# A minibinder sheet against a putative Intrasporangiaceae acetyltransferase

The starting design is a 72-residue minibinder that lays five β-strands across a helical stretch and neighbouring loops of its target, a putative acetyltransferase from Intrasporangiaceae. No measurements enter this account; all structures and outcomes are computed.

Target sequence: MAHLVRPDARYHASYLAAHDELVRESADGQAARDGDGDWQQAPDPTTGFAGLSFTRESLEDPAEFRRLVAARRAEELPETPRPAGRVPCTFLWLVEGEEYLGSFALRHELTPWLLDQGGHIGYRVRPSARERGHGRTGLEQTLELAAEMGMPRVLITCREDNLASRRVIEHVGGVLEDVRGGMRRCWVELGPSPSPDGVRPRP

Starting design: MKPRVAIMENVVFLAWVDEDGEPIVAWYDKDTGELYIFYDDKIYKFSADLEELKNMTSKEFIEKYIKEIEKQ

Here is the predicted structure of the unmutated complex.
């Protein structure tokens, strides 16, 4: 069964194959900007994998891939230095057996840009694994982690014309707040709902 | 041998691979002169010189910093 793990070098070959699928699909890696989790923050994609100058070619080397994995695992720690305006982020990979299926990123807090466009969660399923419920599975497990971290609610965004993501987000309880710049902004409540006058809500 | 280096504004990422193929990753803050080392799922902080770090081998880095962490 597919499940989330923190980045792990055992998935090296499958991760690179998934990247190559995404490149062929979009000719530029646009999905990485929209939720792949390979970035620490919103959309300044000019600096290679993870903003750390790794290239597709350099990552063929297993040692280089292990360095990328270690750097990604460190990003969730508040103490890890990062450029101004960046926030801690938990990077997660959806996997099944030896196969990398996609990435899910959980930003621990919202910057102004994340509140407006990027949200807490960005994700992307590799093209060959789509339409098999993996977006839902990974998003549910990311939300479980967010709840375990004590987050009372989570913002998830998608482009207005991305019907697949809209359905996945709605399935996990996302409620549309508004649309800004073509991005649907949906909140998922994770903690106990605030009770009106001390009464707990029931369906 | 020497680290991979990536510059992200005031933060410099450095990465080594030790003789066993295990990664050693760290960040240097140019504004404060502080080195942050990711080890055993934690961050450890030291004062350091960036030009010295960029010229260290993984063996030298382990001797100077990792062994110090392990004493704690």
């Amino acid at each position: 069964m597919a499940h989330l793990v923190r980045p792990d070098a055992r998935y090296h070959a499958s991760y690179l194959a998934a990247h190559d699928e995404l490149v062929r699909e979009s000719a530029d890696g646009q999905a990485a900007r929209d939720g792949d989790g390979d970035w620490q923050q919103a959309p300044d994609p000019t600096t290679g994998f993870a903003g750390l100058s790794f290239t597709r070619e350099s990552l063929e080397d297993p040692a280089e891939f292990r360095r990328l994995v270690a750097a990604r695992r460190a990003e969730e720690l508040p103490e890890t230095p990062r450029p101004a305006g960046r926030v801690p982020c938990t990077f997660l990979w959806l996997v099944e057996g030896e196969e990398y299926l996609g990435s899910f990123a959980l930003r621990h807090e919202l910057t102004p840009w994340l509140l407006d466009q990027g949200g807490h969660i960005g994700y992307r399923v590799r093209p060959s694994a789509r339409e098999r419920g993996h977006g839902r599975t990974g998003l549910e497990q990311t939300l479980e982690l967010a709840a375990e971290m004590g987050m009372p609610r989570v913002l998830i965004t998608c482009r207005e014309d991305n019907l697949a993501s809209r359905r996945v987000i709605e399935h996990v309880g996302g409620v549309l707040e508004d649309v800004r710049g073509g991005m649907r902004r949906c909140w998922v409540e994770l903690g106990p709902s605030p009770s009106p006058d001390g009464v707990r809500p029931r369906p | 041998m020497k680290p991979r280096v990536a510059i992200m504004e005031n933060v410099v990422f450095l990465a080594w691979v030790d003789e066993d193929g295990e990664p050693i990753v760290a960040w240097y803050d140019k504004d404060t002169g502080e080195l942050y080392i990711f080890y055993d799922d934690k961050i450890y902080k030291f004062s350091a010189d960036l030009e010295e770090l960029k010229n260290m081998t993984s063996k030298e880095f382990i001797e100077k910093y990792i062994k110090e962490i392990e004493k704690q």

On one side, binder Ala6, Met8 and Phe13 gather around target Leu52, and binder Arg4 pairs with target Glu64. Centrally, binder Ala15, Val17, Pro23 and Val25 cover the target helix around Arg67 and Ala70. Further along, binder Trp27, Tyr36, Phe38 and Ile43 meet the target from Ala71 to Pro81.

Each round is compared with the reference, the best design so far, and its edits are kept only if they improve on it.

## The sheet face and its margins

Round 1 combines W16Q, V17Y and D41W, and is predicted to bind far worse than the reference. Originally, binder Val17 rests on target Ala63 and Arg67, while binder Trp16 and Asp41 only graze the surface. The variant cannot be placed reliably. The new aromatic rings may be too bulky, but no edit is isolated.

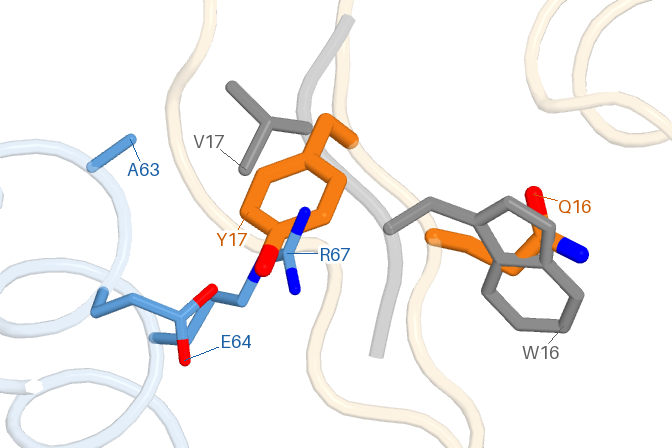
V17Y and W16Q overlaid on the earlier pose near target Ala63, Glu64 and Arg67, with old side chains gray, new ones orange and target residues blue. The close-ups each come from a single predicted structure, whose polar contacts are dashed; only those that persist from model to model count as bonds in the text.

Round 2 makes A15Y, V17Q and I43W; in short, much weaker binding is expected. In the reference, binder Ala15 and Val17 lie against target Arg67, and binder Ile43 against the target loop at Leu77. No dependable pose emerges, possibly because large rings crowd sites that held smaller groups.

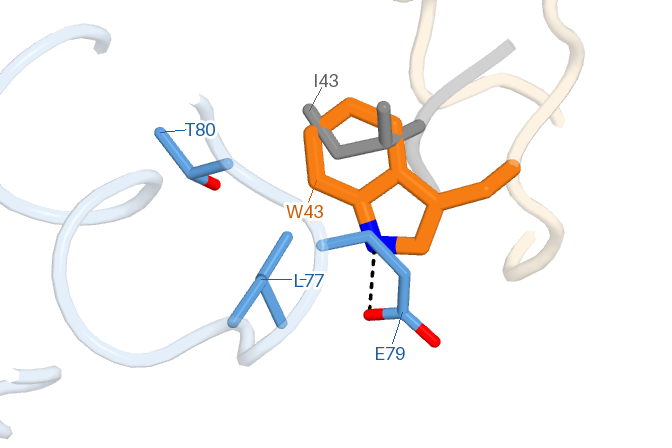
I43W beside target Leu77, Glu79 and Thr80.

In round 3, predicted affinity following F13L, F38D and D41S turns out far lower. Binder Phe13 normally meets target Leu52, Phe54 and Ala71, and binder Phe38 covers target Arg73, Ala74 and Leu77. Losing both rings, and introducing charge at a packing site, could explain why the variant has no clear placement.

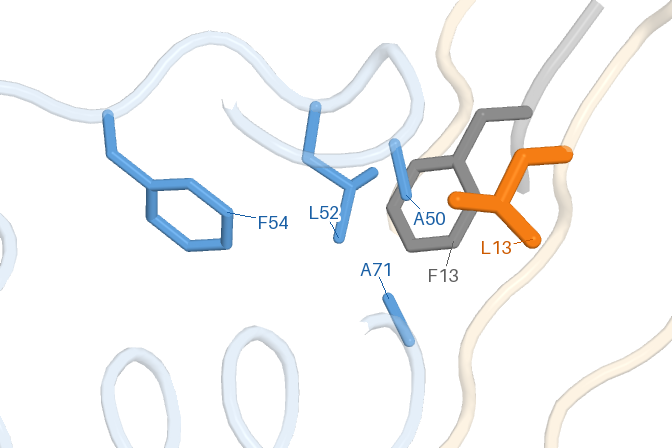
F13L among target Ala50, Leu52, Phe54 and Ala71.

Round 4 sets M8E against the reference, and the two are predicted to be about equivalent. This first-strand residue leaves target Leu52 to touch Pro83 and form a salt bridge with Arg86, while binder Val11 also reaches target Pro83. The gains may simply offset the lost hydrophobic contact, and Met8 stays.

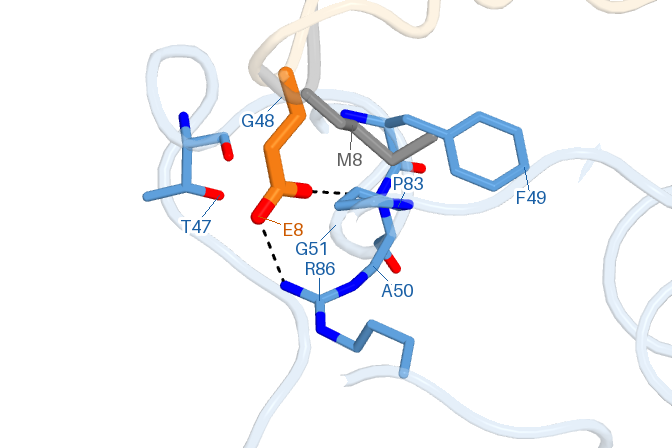
M8E with target Thr47 to Gly51, Pro83 and Arg86.

Round 5 brings E9L, F13M and G21Q; in brief, weaker binding is predicted. Beforehand, binder Glu9 skims target Pro83, binder Phe13 sits on target Leu52, and the backbone of binder Gly21 hydrogen-bonds to target Arg66. The new pose is uncertain. Loss of the flat ring or of glycine's backbone freedom could each contribute.

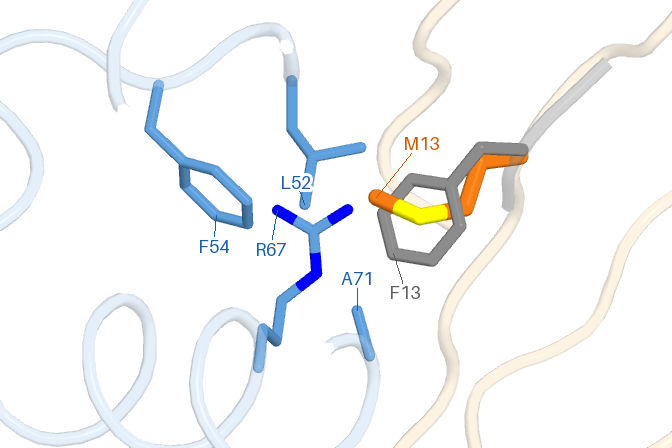
F13M near target Leu52, Phe54, Arg67 and Ala71.

## Along the target helix and adjoining loops

In round 6, computed affinity after F38L is far lower. The fourth-strand phenylalanine spans target Arg73, Ala74 and Leu77, and with leucine no convincing complex forms. Hydrophobic character alone seems insufficient, suggesting that the ring's breadth matters.

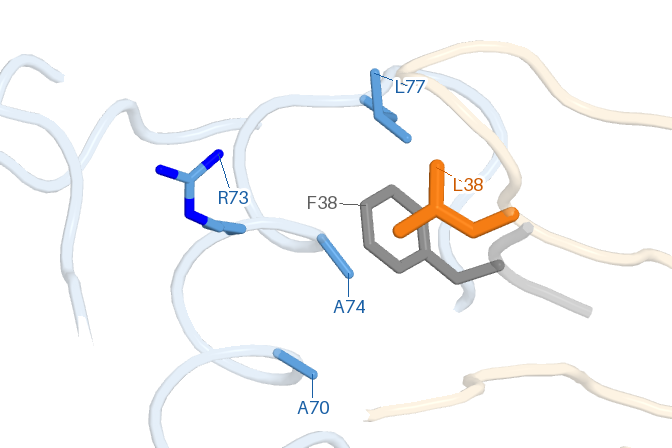
F38L facing target Ala70, Arg73, Ala74 and Leu77.

Round 7 tests W27V, which is modelled as far worse than the reference. The third-strand tryptophan links the target helix at Ala71 and Ala74 to the loop at Thr80 and Pro81. Valine yields no trustworthy pose and is probably too short to bridge them.

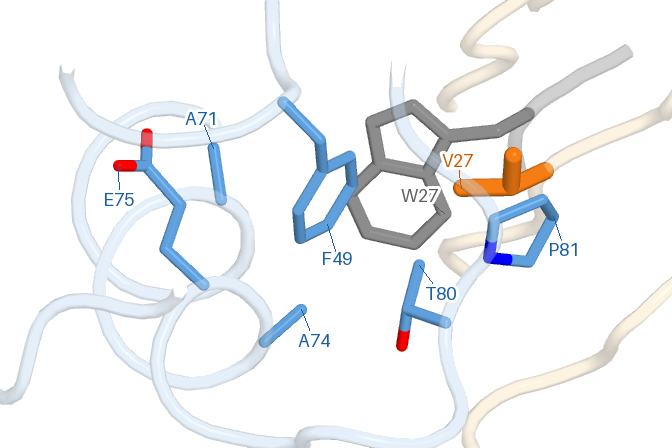
W27V with target Ala71, Ala74, Thr80 and Pro81.

Round 8 makes W16F; put briefly, binding is expected to weaken. Binder Trp16 only brushes target Arg67, and Phe16 keeps no consistent contact in a complex whose pose has changed. So marginal a contact does not explain the loss.

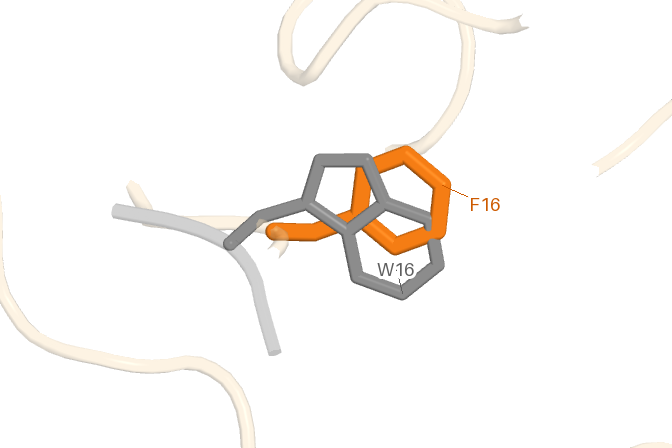
W16F with the old binder overlaid on the new pose, and no target residue near enough to draw.

In round 9, predicted affinity following W27T falls sharply. Tryptophan's packing from target Ala71 to Pro81 again gives way to an unresolved pose. Polar threonine and nonpolar valine are similar in size and fare alike, pointing to the missing ring as the likely cause.

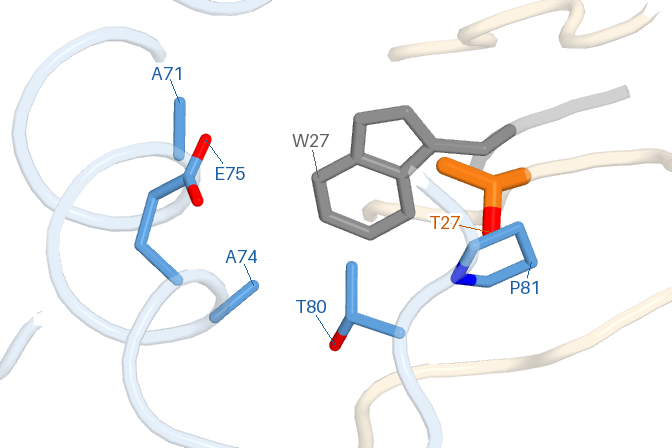
W27T near target Ala71, Ala74, Glu75, Thr80 and Pro81.

Round 10 compares R4N with the reference, and the prediction is worse. Binder Arg4 forms a salt bridge with target Glu64, hydrogen-bonds to the backbone of target Ser53 and leans on target Phe54. Asparagine scarcely reaches the surface, and binder Gly21 also loses its bond to target Arg66. Arginine's length and charge apparently outweigh any repulsion from nearby target Arg67.

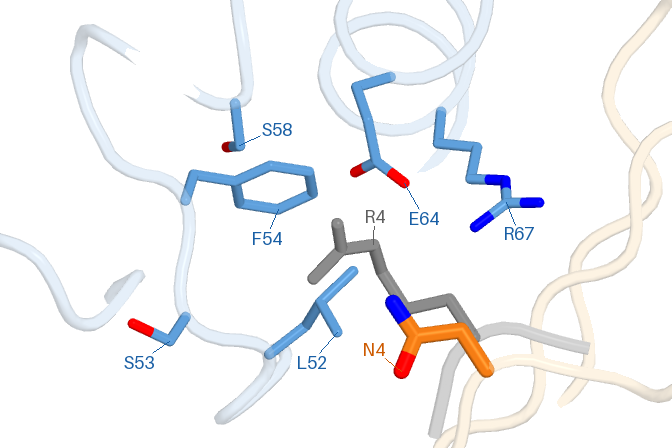
R4N among target Leu52, Ser53, Phe54, Glu64 and Arg67.

Round 11 introduces V25R; the summary is much poorer predicted binding. Binder Val25 sits directly over target Ala70, and the arginine variant has no reliable placement. A long cation probably fits badly against a helix already rich in arginines.

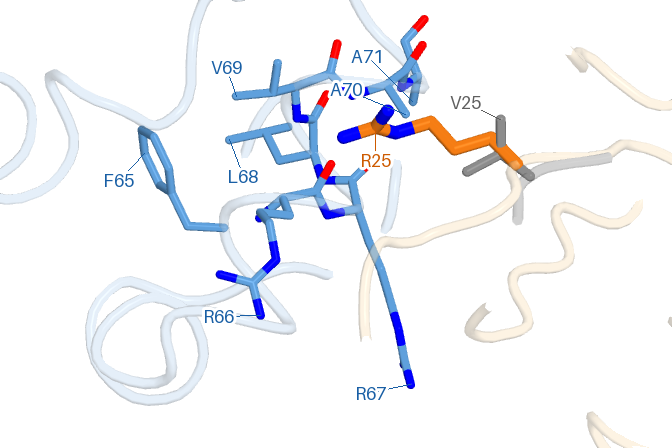
V25R overlaid on the earlier pose, beside target Phe65 to Ala71.

In round 12, modelled affinity after I43V is lower. The fifth-strand isoleucine touches target Leu77, Glu79 and Thr80, whereas valine retains only Glu79. Isoleucine's extra carbon appears to supply the reach across this loop.

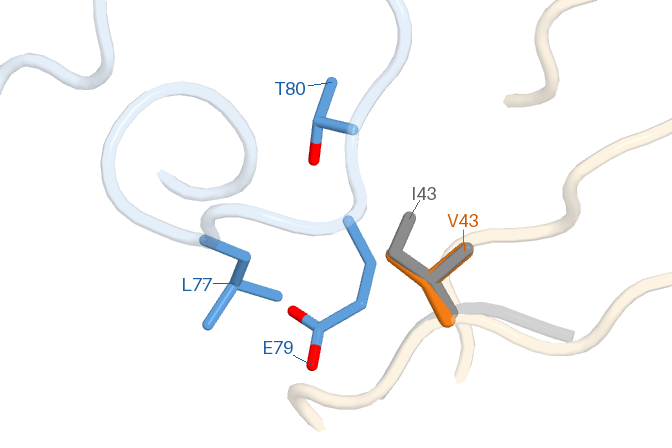
I43V against target Leu77, Glu79 and Thr80.

Round 13 tests D41E, which is predicted to bind better than the reference. From a binder loop, Asp41 only just meets target Arg73 and Leu77, but Glu41 forms a salt bridge with Arg73. The charge is unchanged, so the added methylene probably helps by bringing it within range. This variant becomes the reference.

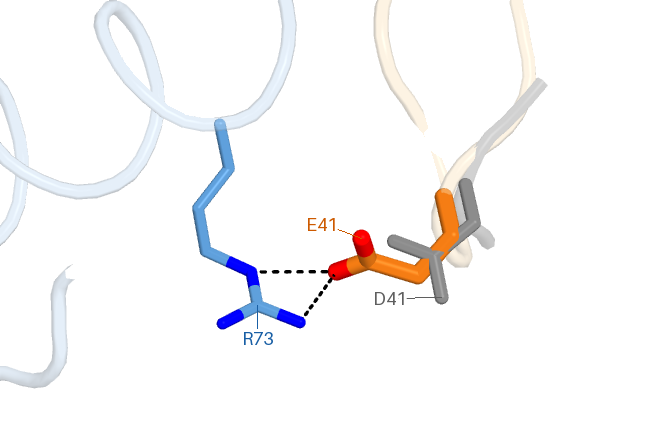
D41E beside target Arg73.

## The central strands and the proline-rich loop

Round 14 adds A15S, W27Y and Y36F; in short, tighter binding is expected. Binder Ser15 keeps alanine's contact with target Arg67 and adds hydrogen bonding to it, including through backbone. Binder Tyr27 holds target Ala74, Thr80 and Pro81 but gives up Ala71, and binder Phe36 stays on target Pro81.

Elsewhere, binder Arg4 gains a hydrogen bond to the backbone of target Leu52 and contact with Arg67, while binder Phe13, Val17 and Pro23 lose target Phe54, Arg67 and Ala70, respectively. The new hydrogen bonds may outweigh the lost packing, though no edit can be credited alone. All three join D41E in the reference.

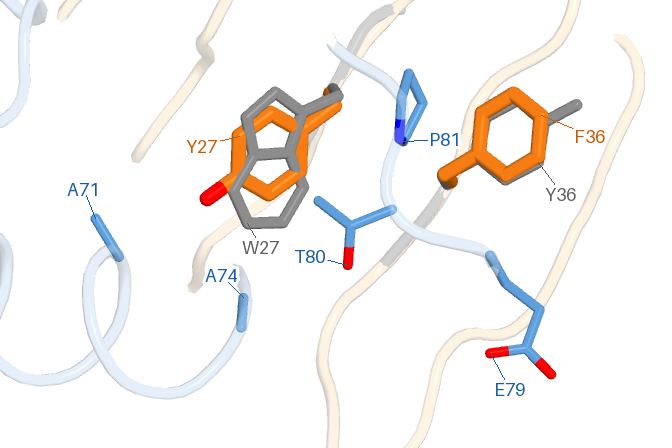
W27Y and Y36F with target Ala71, Ala74, Glu79, Thr80 and Pro81.

In round 15, predicted affinity following F13D, Y27W and I43V turns out far lower. Binder Asp13 still touches target Leu52, adding Gly51 and a salt bridge to Arg67. However, the pose shifts, and target Leu52 loses its packing with binder Ala6 and Met8 and its hydrogen bond to binder Arg4. Binder positions 27 and 43 lose target Ala74 and Leu77, respectively. Charge within the hydrophobic cluster is a plausible cause, although I43V was already unfavourable alone.

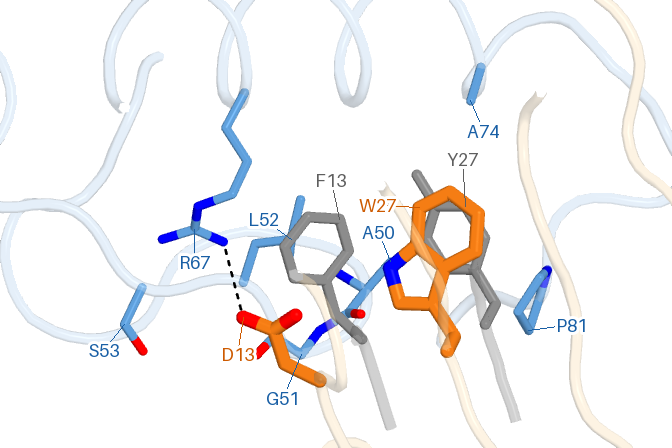
Y27W and F13D with target Gly51, Leu52, Arg67, Ala74 and Pro81.

Round 16 sets E9D against the reference, with about equal predicted binding. Either acid at this binder loop position touches target Pro83, so length seems to matter little. Glu9 is retained.

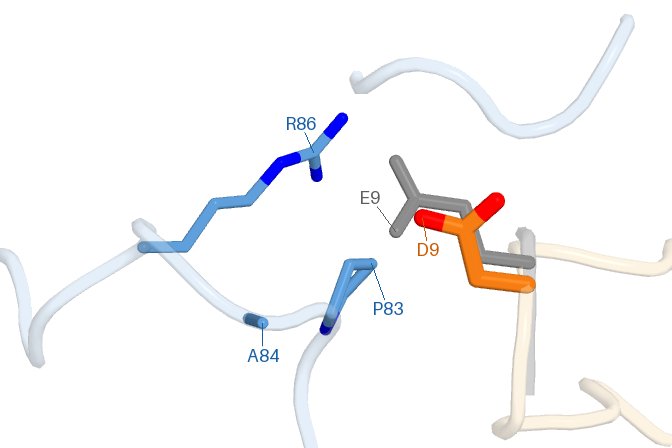
E9D near target Pro83, Ala84 and Arg86.

## The whole interface

The best design comes from round 14 and carries A15S, W27Y, Y36F and D41E. It is predicted to bind far better than the start, and its interface is modelled with confidence.

Final design: MKPRVAIMENVVFLSWVDEDGEPIVAYYDKDTGELFIFYDEKIYKFSADLEELKNMTSKEFIEKYIKEIEKQ

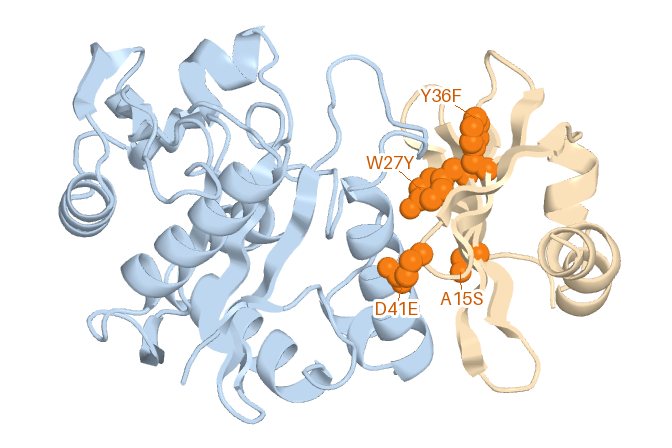
The final complex, with the target pale blue, the binder pale orange and side chains that differ from the start as orange spheres.

The predictions favour a hydrophobic sheet face with aromatic rings at binder positions 27 and 38, covering the target around Ala74, Leu77 and Pro81. They prefer isoleucine at binder position 43 and a compact residue such as valine at 25. They also favour a nonpolar cluster around target Leu52, although binder Phe13 was only ever changed alongside other residues.

The favoured polar groups are those that reach a partner: binder Arg4 to target Glu64, binder Glu41 to target Arg73 and, less certainly, binder Ser15 to target Arg67. Binder positions 8 and 9 tolerate the acidic replacements tested. The predictions argue against swapping the packing rings for small side chains, shortening binder Arg4 or Ile43, replacing binder Trp16, or placing charge within the packed face, where even a new salt bridge may not compensate.